Side-chain substitutions in a minibinder against a Chloroflexota peptidyl-prolyl isomerase

The surface this binder covered was a pocket of aromatic and aliphatic side chains, bordered by an arginine, glycine-rich loops and a short helix. It belongs to a peptidyl-prolyl cis-trans isomerase from a Chloroflexota bacterium, a type of enzyme that speeds rotation about the peptide bond preceding proline. Nothing here was measured: the structures and all effects on binding are computed, so treat them as plausible guesses.

Target sequence: MDQDKAATVELDNGGSFTFTLHADKAPRTVDNFIAKATSGFYDGLSFHRVVPGFVAQGGDPKGTGTGGGSQPTELNDLPFDKGAVGVARGGDISVSNDAQWFVCTGDAPHLDGKYTNFGTITAGQDVVDRITVGTRIKSIGVA

Starting design, a 67-residue minibinder: MSKEEKEEKAYKRIKKPLLKEVDEYLKRKGIKLSKKEKEEIAYELRDIIEGEDKSMDEIVKKYLKEE

Here is the predicted structure of the unmutated complex.
Amino acid sequence: MDQDKAATVELDNGGSFTFTLHADKAPRTVDNFIAKATSGFYDGLSFHRVVPGFVAQGGDPKGTGTGGGSQPTELNDLPFDKGAVGVARGGDISVSNDAQWFVCTGDAPHLDGKYTNFGTITAGQDVVDRITVGTRIKSIGVA
Amino acid sequence: MSKEEKEEKAYKRIKKPLLKEVDEYLKRKGIKLSKKEKEEIAYELRDIIEGEDKSMDEIVKKYLKEE
Repeated sequence: MDQDKAATVELDNGGSFTFTLHADKAPRTVDNFIAKATSGFYDGLSFHRVVPGFVAQGGDPKGTGTGGGSQPTELNDLPFDKGAVGVARGGDISVSNDAQWFVCTGDAPHLDGKYTNFGTITAGQDVVDRITVGTRIKSIGVA
Repeated sequence: MSKEEKEEKAYKRIKKPLLKEVDEYLKRKGIKLSKKEKEEIAYELRDIIEGEDKSMDEIVKKYLKEE
């Protein structure tokens, strides 16, 4: 069957992490993420919200949590275990942010079925666990 | 383990950092709330990954007694 692509995120702190993109579970979200990553949209953007043991959230072009546009939410049955990658959204469950995403730094089963889950970390979870507010993305490669 | 038990375990792990986030927000806004109110806000935050600070504003408004 088709193999999922992976994203490798290089951080300004010298660390990197890699996650599988779940195109079969969140096809529009994955397409949008790949387009943004490969065009350099995320280059220089920060993780603006970090809650230790829960999530590291970033990708906002404004760096405040107020930026990004909209895309449809793609709910699926993937669990939000440690290392899951999801999409931020507001109060309308059907509409997600098209730029802001987060990585779980601990199990978050209370998010299951409520957010688009589009990725799973395969390498560098320790790097993600050490992300602090203001850590910047140098680049994201997709292969 | 039931879903509720898994969620309770997850919350026990993240409660302290969520409370810290609430305290920092309240300090920035100059708002004072009781310990109970802060814990209720932290509990609601466990279920919110928002694209802006709007969710915290909306949650905290529920606990403000002035209009």

In the starting model, the binder's first helix lay across the target's V51, F54 and P109. The loop after its second helix ran through the pocket, with binder I49 against the target's F54, V55, A88, F102, L111 and Y115. Each variant was made from the best design so far and compared with it.

1. Introduced into the starting design, L18Y produced a large loss in predicted binding. L18, on the binder's first helix, had rested against the target's V51. The tyrosine variant had no reliable docked arrangement, so its contacts could not be read. A bulky ring with a hydroxyl may have been a poor match for this small nonpolar patch.

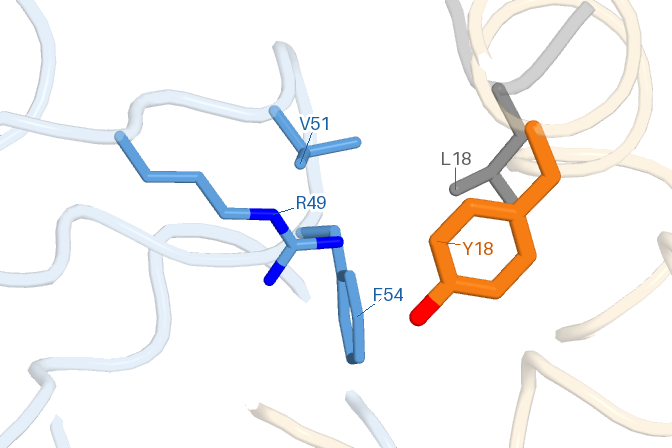
L18Y near the target's R49, V51 and F54, with the old side chain gray, the new one orange and target residues blue. These views use one predicted model apiece and draw its polar contacts as dashes; some don't hold up in repeat predictions, and the text doesn't count them.

2. In terms of predicted binding, L18F was a step backward from the starting design. The ring touched the target's F54 instead of V51. Binder E52 gained a salt bridge to target R49, but binder I48 lost its backbone hydrogen bond to that arginine. Being hydrophobic was apparently not enough at position 18; shape seemed to matter too.

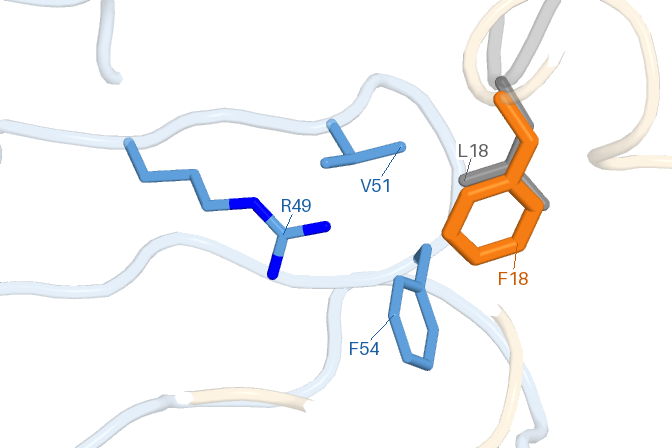
L18F with the target's R49, V51 and F54.

3. Here L18K lowered predicted binding sharply. The leucine's contact with target V51 gave way to a complex that could not be placed with confidence. Lysine would bring a charge to a nonpolar contact, near the target's positively charged R49, which plausibly contributed.

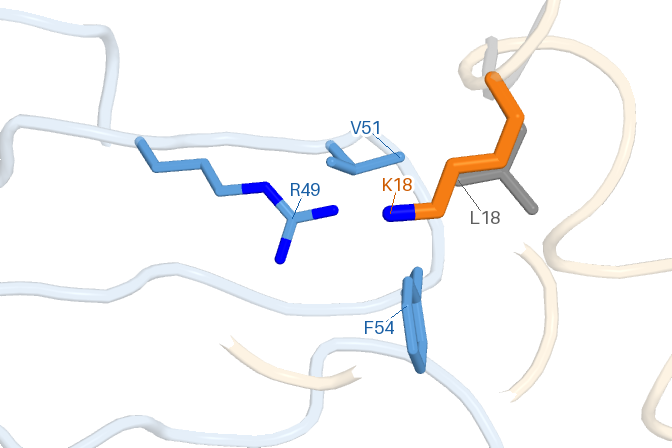
L18K, overlaid on the earlier design's pose, with the target's R49, V51 and F54.

4. With I48P in place, predicted binding rose, and this variant became the best design so far. In the binder's loop, I48 had offered only a backbone hydrogen bond to target R49. Proline instead nestled against the target's A88, F102, L111 and Y115, taking over much of the pocket that binder I49 had occupied. The backbones of binder L45 and D47 now bonded to R49, while D47 lost a salt bridge to target K114 and binder P17 left target V51 and P52. The loop appeared to have slipped by one residue, seating a rigid proline in a pocket presumably suited to it.

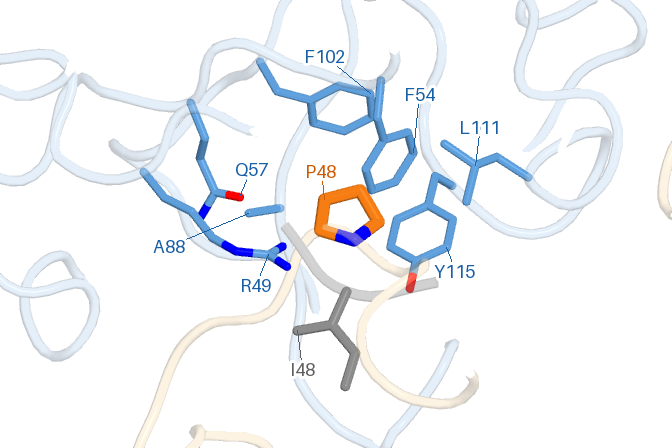
I48P, with the old binder overlaid on the new pose, among the target's R49, F54, Q57, A88, F102, L111 and Y115.

5. The predicted effect of G51D on binding was roughly null, and glycine was kept. Either residue at this binder loop position made a backbone-to-backbone hydrogen bond with target G65. Nearby, binder E50 gained contacts with target R89 and G90 but lost A88. The aspartate side chain seemed to be tolerated without adding anything.

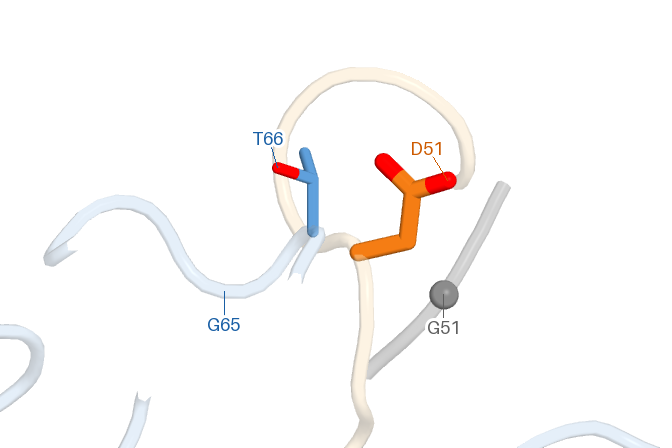
G51D beside the target's G65 and T66.

6. The effect of L18D on predicted binding was strongly negative. With aspartate replacing the leucine that had met target V51, no trustworthy pose emerged. A short, charged side chain covers a nonpolar surface poorly and is costly to bury, so the nearby target R49 was probably little help.

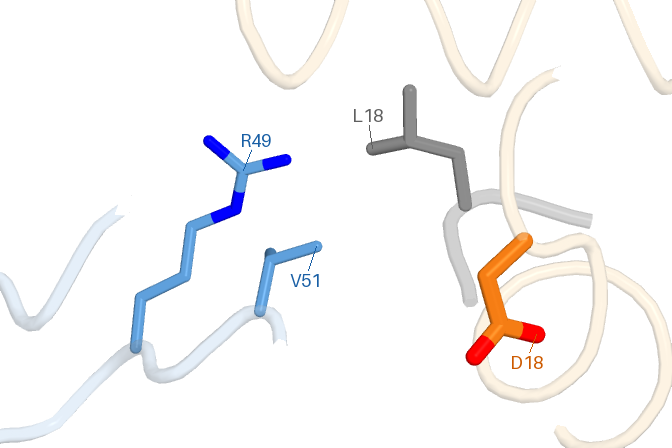
L18D, overlaid on the earlier design's pose, with the target's R49 and V51.

7. Introduced into the best design so far, L45V produced a loss in predicted binding. This residue in the binder's second helix bonded to target R49 through its backbone both before and after, though binder P48 lost touch with target A88. Valine suits helices less well than leucine and may have disturbed the start of the loop, but the contacts did not settle the cause.

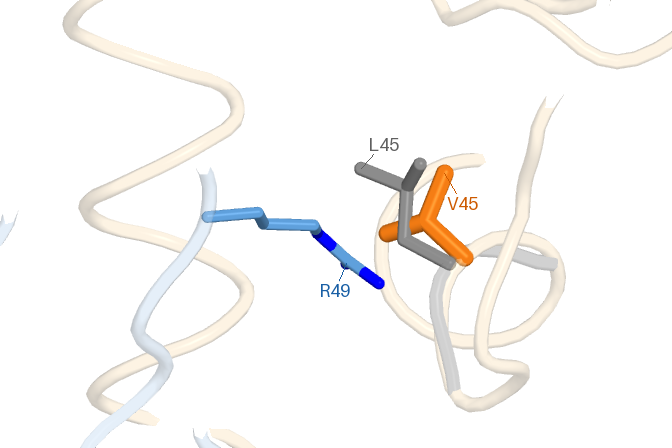
L45V next to the target's R49.

8. For predicted binding, D47F was an improvement, and it was carried forward alongside I48P. The aspartate in the binder's loop had touched and hydrogen-bonded to target Y115. Phenylalanine gave up that bond but lay against the target's H110, L111 and Y115, keeping the backbone bond to R49. Covering this largely nonpolar rim probably outweighed the lost polar interaction and binder P48's lost contact with target A88.

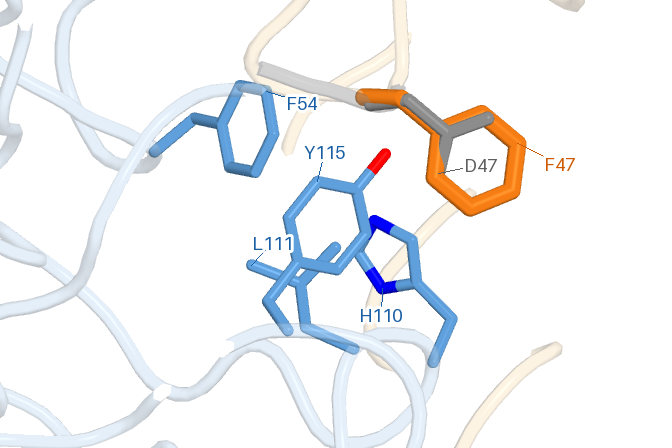
D47F with the target's F54, H110, L111 and Y115.

9. Here P48M greatly lowered predicted binding. Proline had sat against the target's F102, L111 and Y115, whereas methionine made only a backbone hydrogen bond to R49. Binder L45 and F47 lost their bonds to that arginine, and binder I49 returned to target F54. The loop seemed to drift back toward its starting arrangement, suggesting that a flexible hydrophobic chain could not stand in for the proline ring.

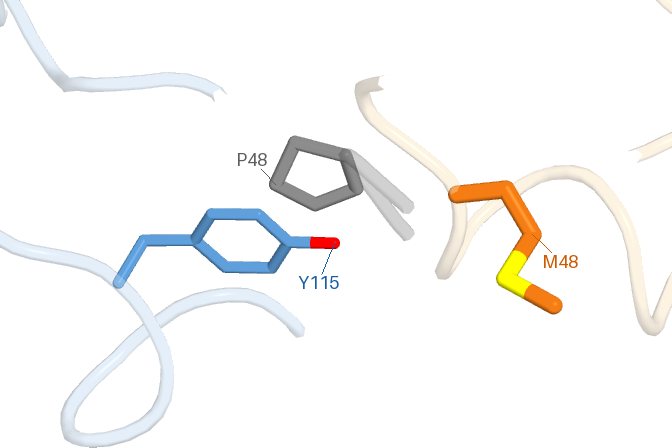
P48M, with the old binder overlaid on the new pose, near the target's Y115.

10. With P48D in place, predicted binding fell steeply. Like methionine, aspartate left the pocket and made just a backbone bond to target R49, while binder F47 came away from target L111. A new salt bridge from binder K3 to target D112 did not make up for it. Since a nonpolar and a charged replacement behaved so similarly, losing proline's shape was the likelier common cause.

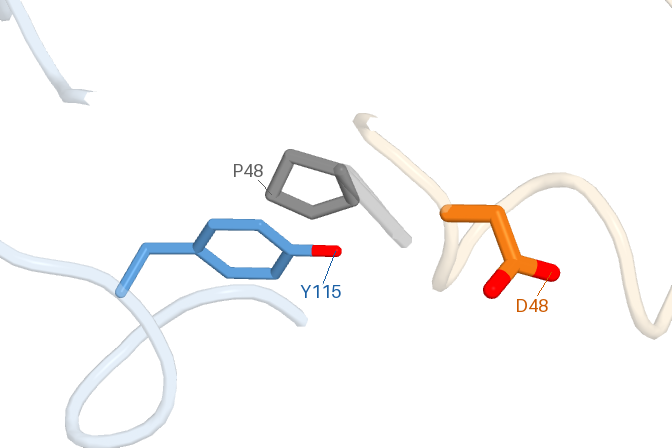
P48D, with the old binder overlaid on the new pose, near the target's Y115.

11. I14N had a highly unfavorable effect on predicted binding. Both residues at this position in the binder's first helix touched target F54, and the only contact lost was between binder R13 and target G106. That hardly explained the size of the drop. A polar amide may simply have been a worse partner for the aromatic ring, or a worse support for the helix.

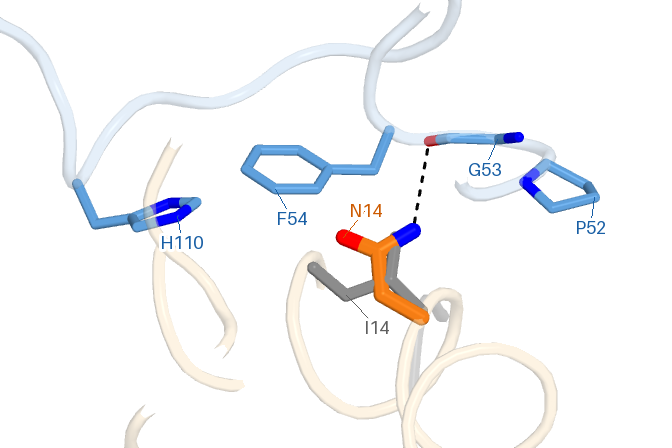
I14N with the target's P52, G53, F54 and H110.

12. The effect of R13N on predicted binding was negative. From the binder's first helix, arginine had reached the backbone of target G53 and D107 with hydrogen bonds and leaned on G106. Asparagine held no lasting contact with the target. It can also donate hydrogen bonds, but was presumably too short to span the gap.

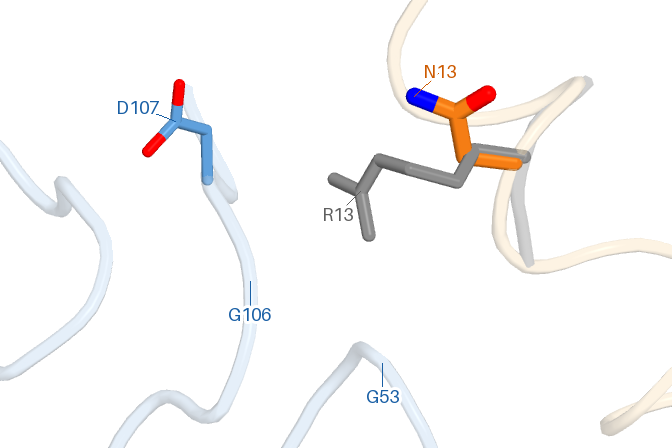
R13N with the target's G53, G106 and D107.

13. Introduced into the best design so far, E21W produced a large loss in predicted binding. The glutamate on the binder's first helix had formed a salt bridge with target R49. Tryptophan still touched the arginine but could not pair with its charge, and binder F47 lost its backbone bond to R49. The glutamate may have helped hold that arginine where the loop could use it.

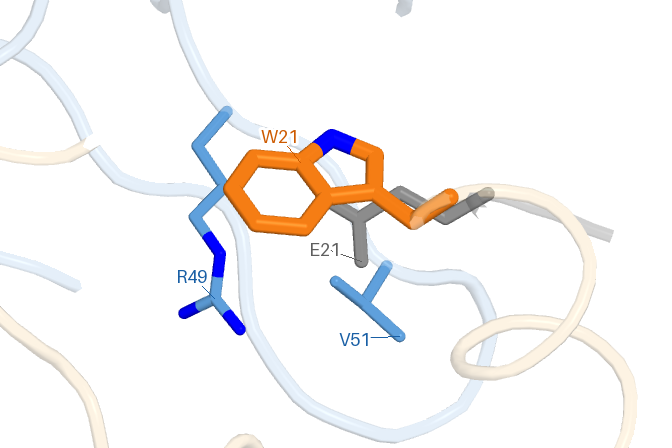
E21W with the target's R49 and V51.

14. In predicted binding, G51R was a step back from the best design so far. The backbone bond to target G65 survived, but neighboring binder E50 lost its contact with target A88 and its hydrogen bond to G90. Aspartate had been tolerated here, so glycine was not essential; arginine's length or positive charge may have unsettled the loop.

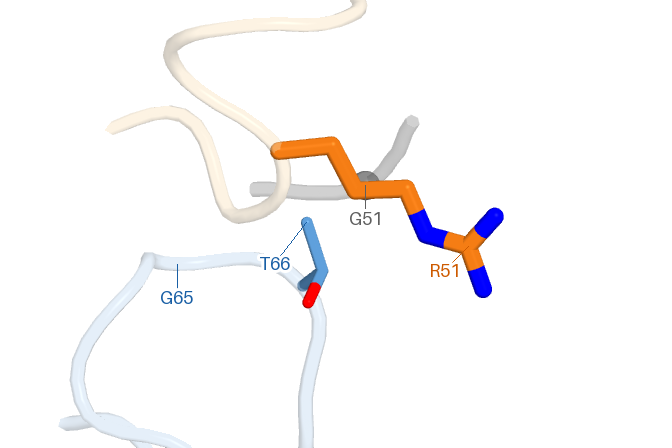
G51R beside the target's G65 and T66.

15. Here I49E lowered predicted binding severely. Since I48P, this binder loop residue had contributed a backbone hydrogen bond to target Q57, which glutamate could in principle also make. Yet the variant had no dependable placement on the target, so contacts offered no explanation. A charge so near the pocket might have been hard to accommodate.

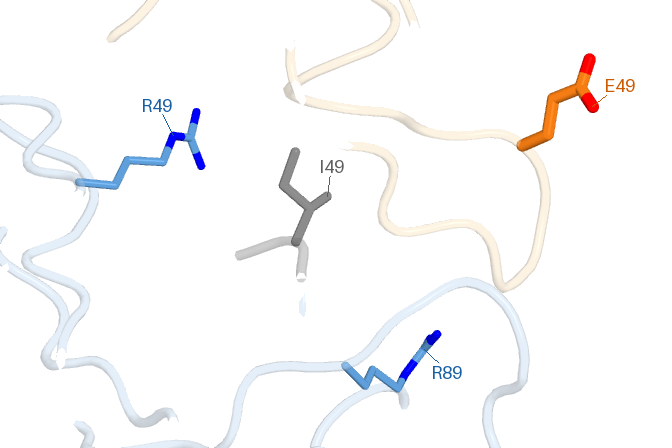
I49E, overlaid on the earlier design's pose, with the target's R49 and R89.

16. With L18A in place, predicted binding fell a long way, and the docking again became uncertain. Alanine is nonpolar and helix-friendly, but was probably too small to replace leucine against target V51. Taken with the aromatic and charged variants, this pointed to a need for a medium-sized aliphatic side chain, perhaps for the binder's own core as well.

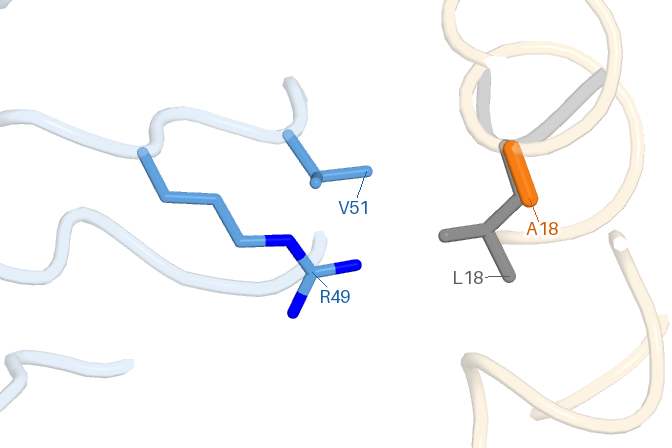
L18A, overlaid on the earlier design's pose, with the target's R49 and V51.

17. The predicted effect of E50A on binding was favorable, and it joined D47F and I48P in the best design so far. Alanine in this binder loop position lost glutamate's hydrogen bond to target N97 but kept the contacts with A88, R89 and N97, and its backbone bonded to those of R89 and G90. Binder P48 regained target A88 and gained a backbone bond to R89, while binder E52 formed a salt bridge with target K62. The smaller side chain likely let the loop settle closer.

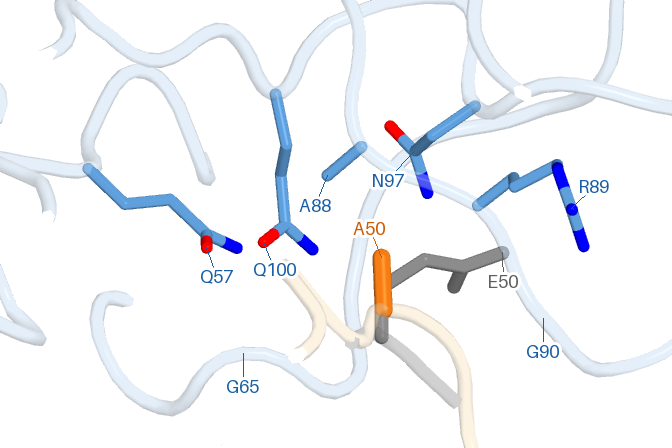
E50A among the target's Q57, G65, A88, R89, G90, N97 and Q100.

18. The effect of E21D on predicted binding was negative. Binder E21 had lain along target R49 and formed a salt bridge with it; aspartate lost that pairing and merely grazed the target's V50 and V51. Binder P48 also lost target A88. The charge was unchanged, so being one methylene shorter was the probable problem.

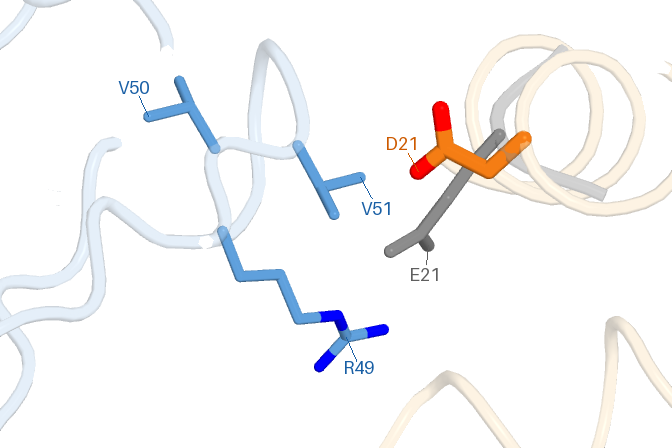
E21D with the target's R49, V50 and V51.

19. Introduced into the best design so far, A50L produced a large loss in predicted binding. Leucine still touched the target's A88, R89 and N97, but the backbone bonds to R89 and G90 disappeared. So did binder P48's bond to R89 and binder E52's salt bridge with target K62. The branched side chain seemed to prop the loop away from the target. Even glutamate had kept a backbone bond here, suggesting that fit mattered more than hydrophobicity.

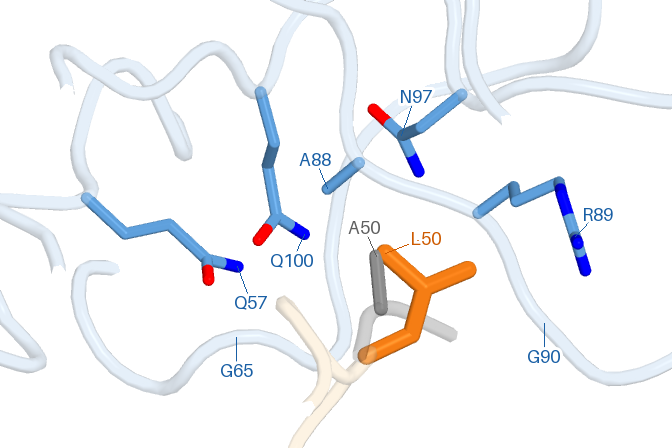
A50L among the target's Q57, G65, A88, R89, G90, N97 and Q100.

The best design overall carried D47F, I48P and E50A. Its predicted binding was far better than the starting design's, and its interface was modelled with confidence.

Final design: MSKEEKEEKAYKRIKKPLLKEVDEYLKRKGIKLSKKEKEEIAYELRFPIAGEDKSMDEIVKKYLKEE

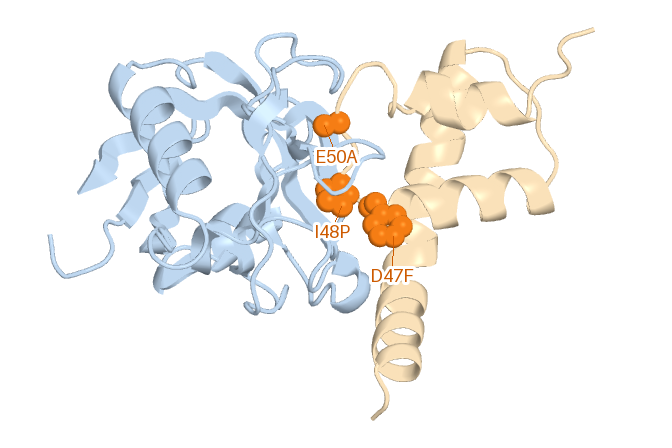
The final complex, with the target pale blue, the binder pale orange and side chains that differ from the start as orange spheres.

For this target, the predictions favored a loop with proline at binder position 48, seated against the target's A88, F102, L111 and Y115. They favored phenylalanine just before it, covering target H110, L111 and Y115, and a small alanine at 50, leaving the backbone free to bond with target R89 and G90. Leucine at 45 and isoleucine at 49 were best left alone, although their contacts ran through the backbone. Position 51 accepted glycine or aspartate.

On the binder's first helix, the predictions favored a long hydrogen-bond donor, R13, for the backbone of target G53 and D107; aliphatic I14 and L18 for target F54 and V51; and an acid with the reach of E21 for target R49. They argued against replacing the proline, putting leucine at 50 or arginine at 51, adding negative charge at 49, making 14 polar, shortening 13 or 21, removing the charge at 21, and making 18 aromatic, charged or small.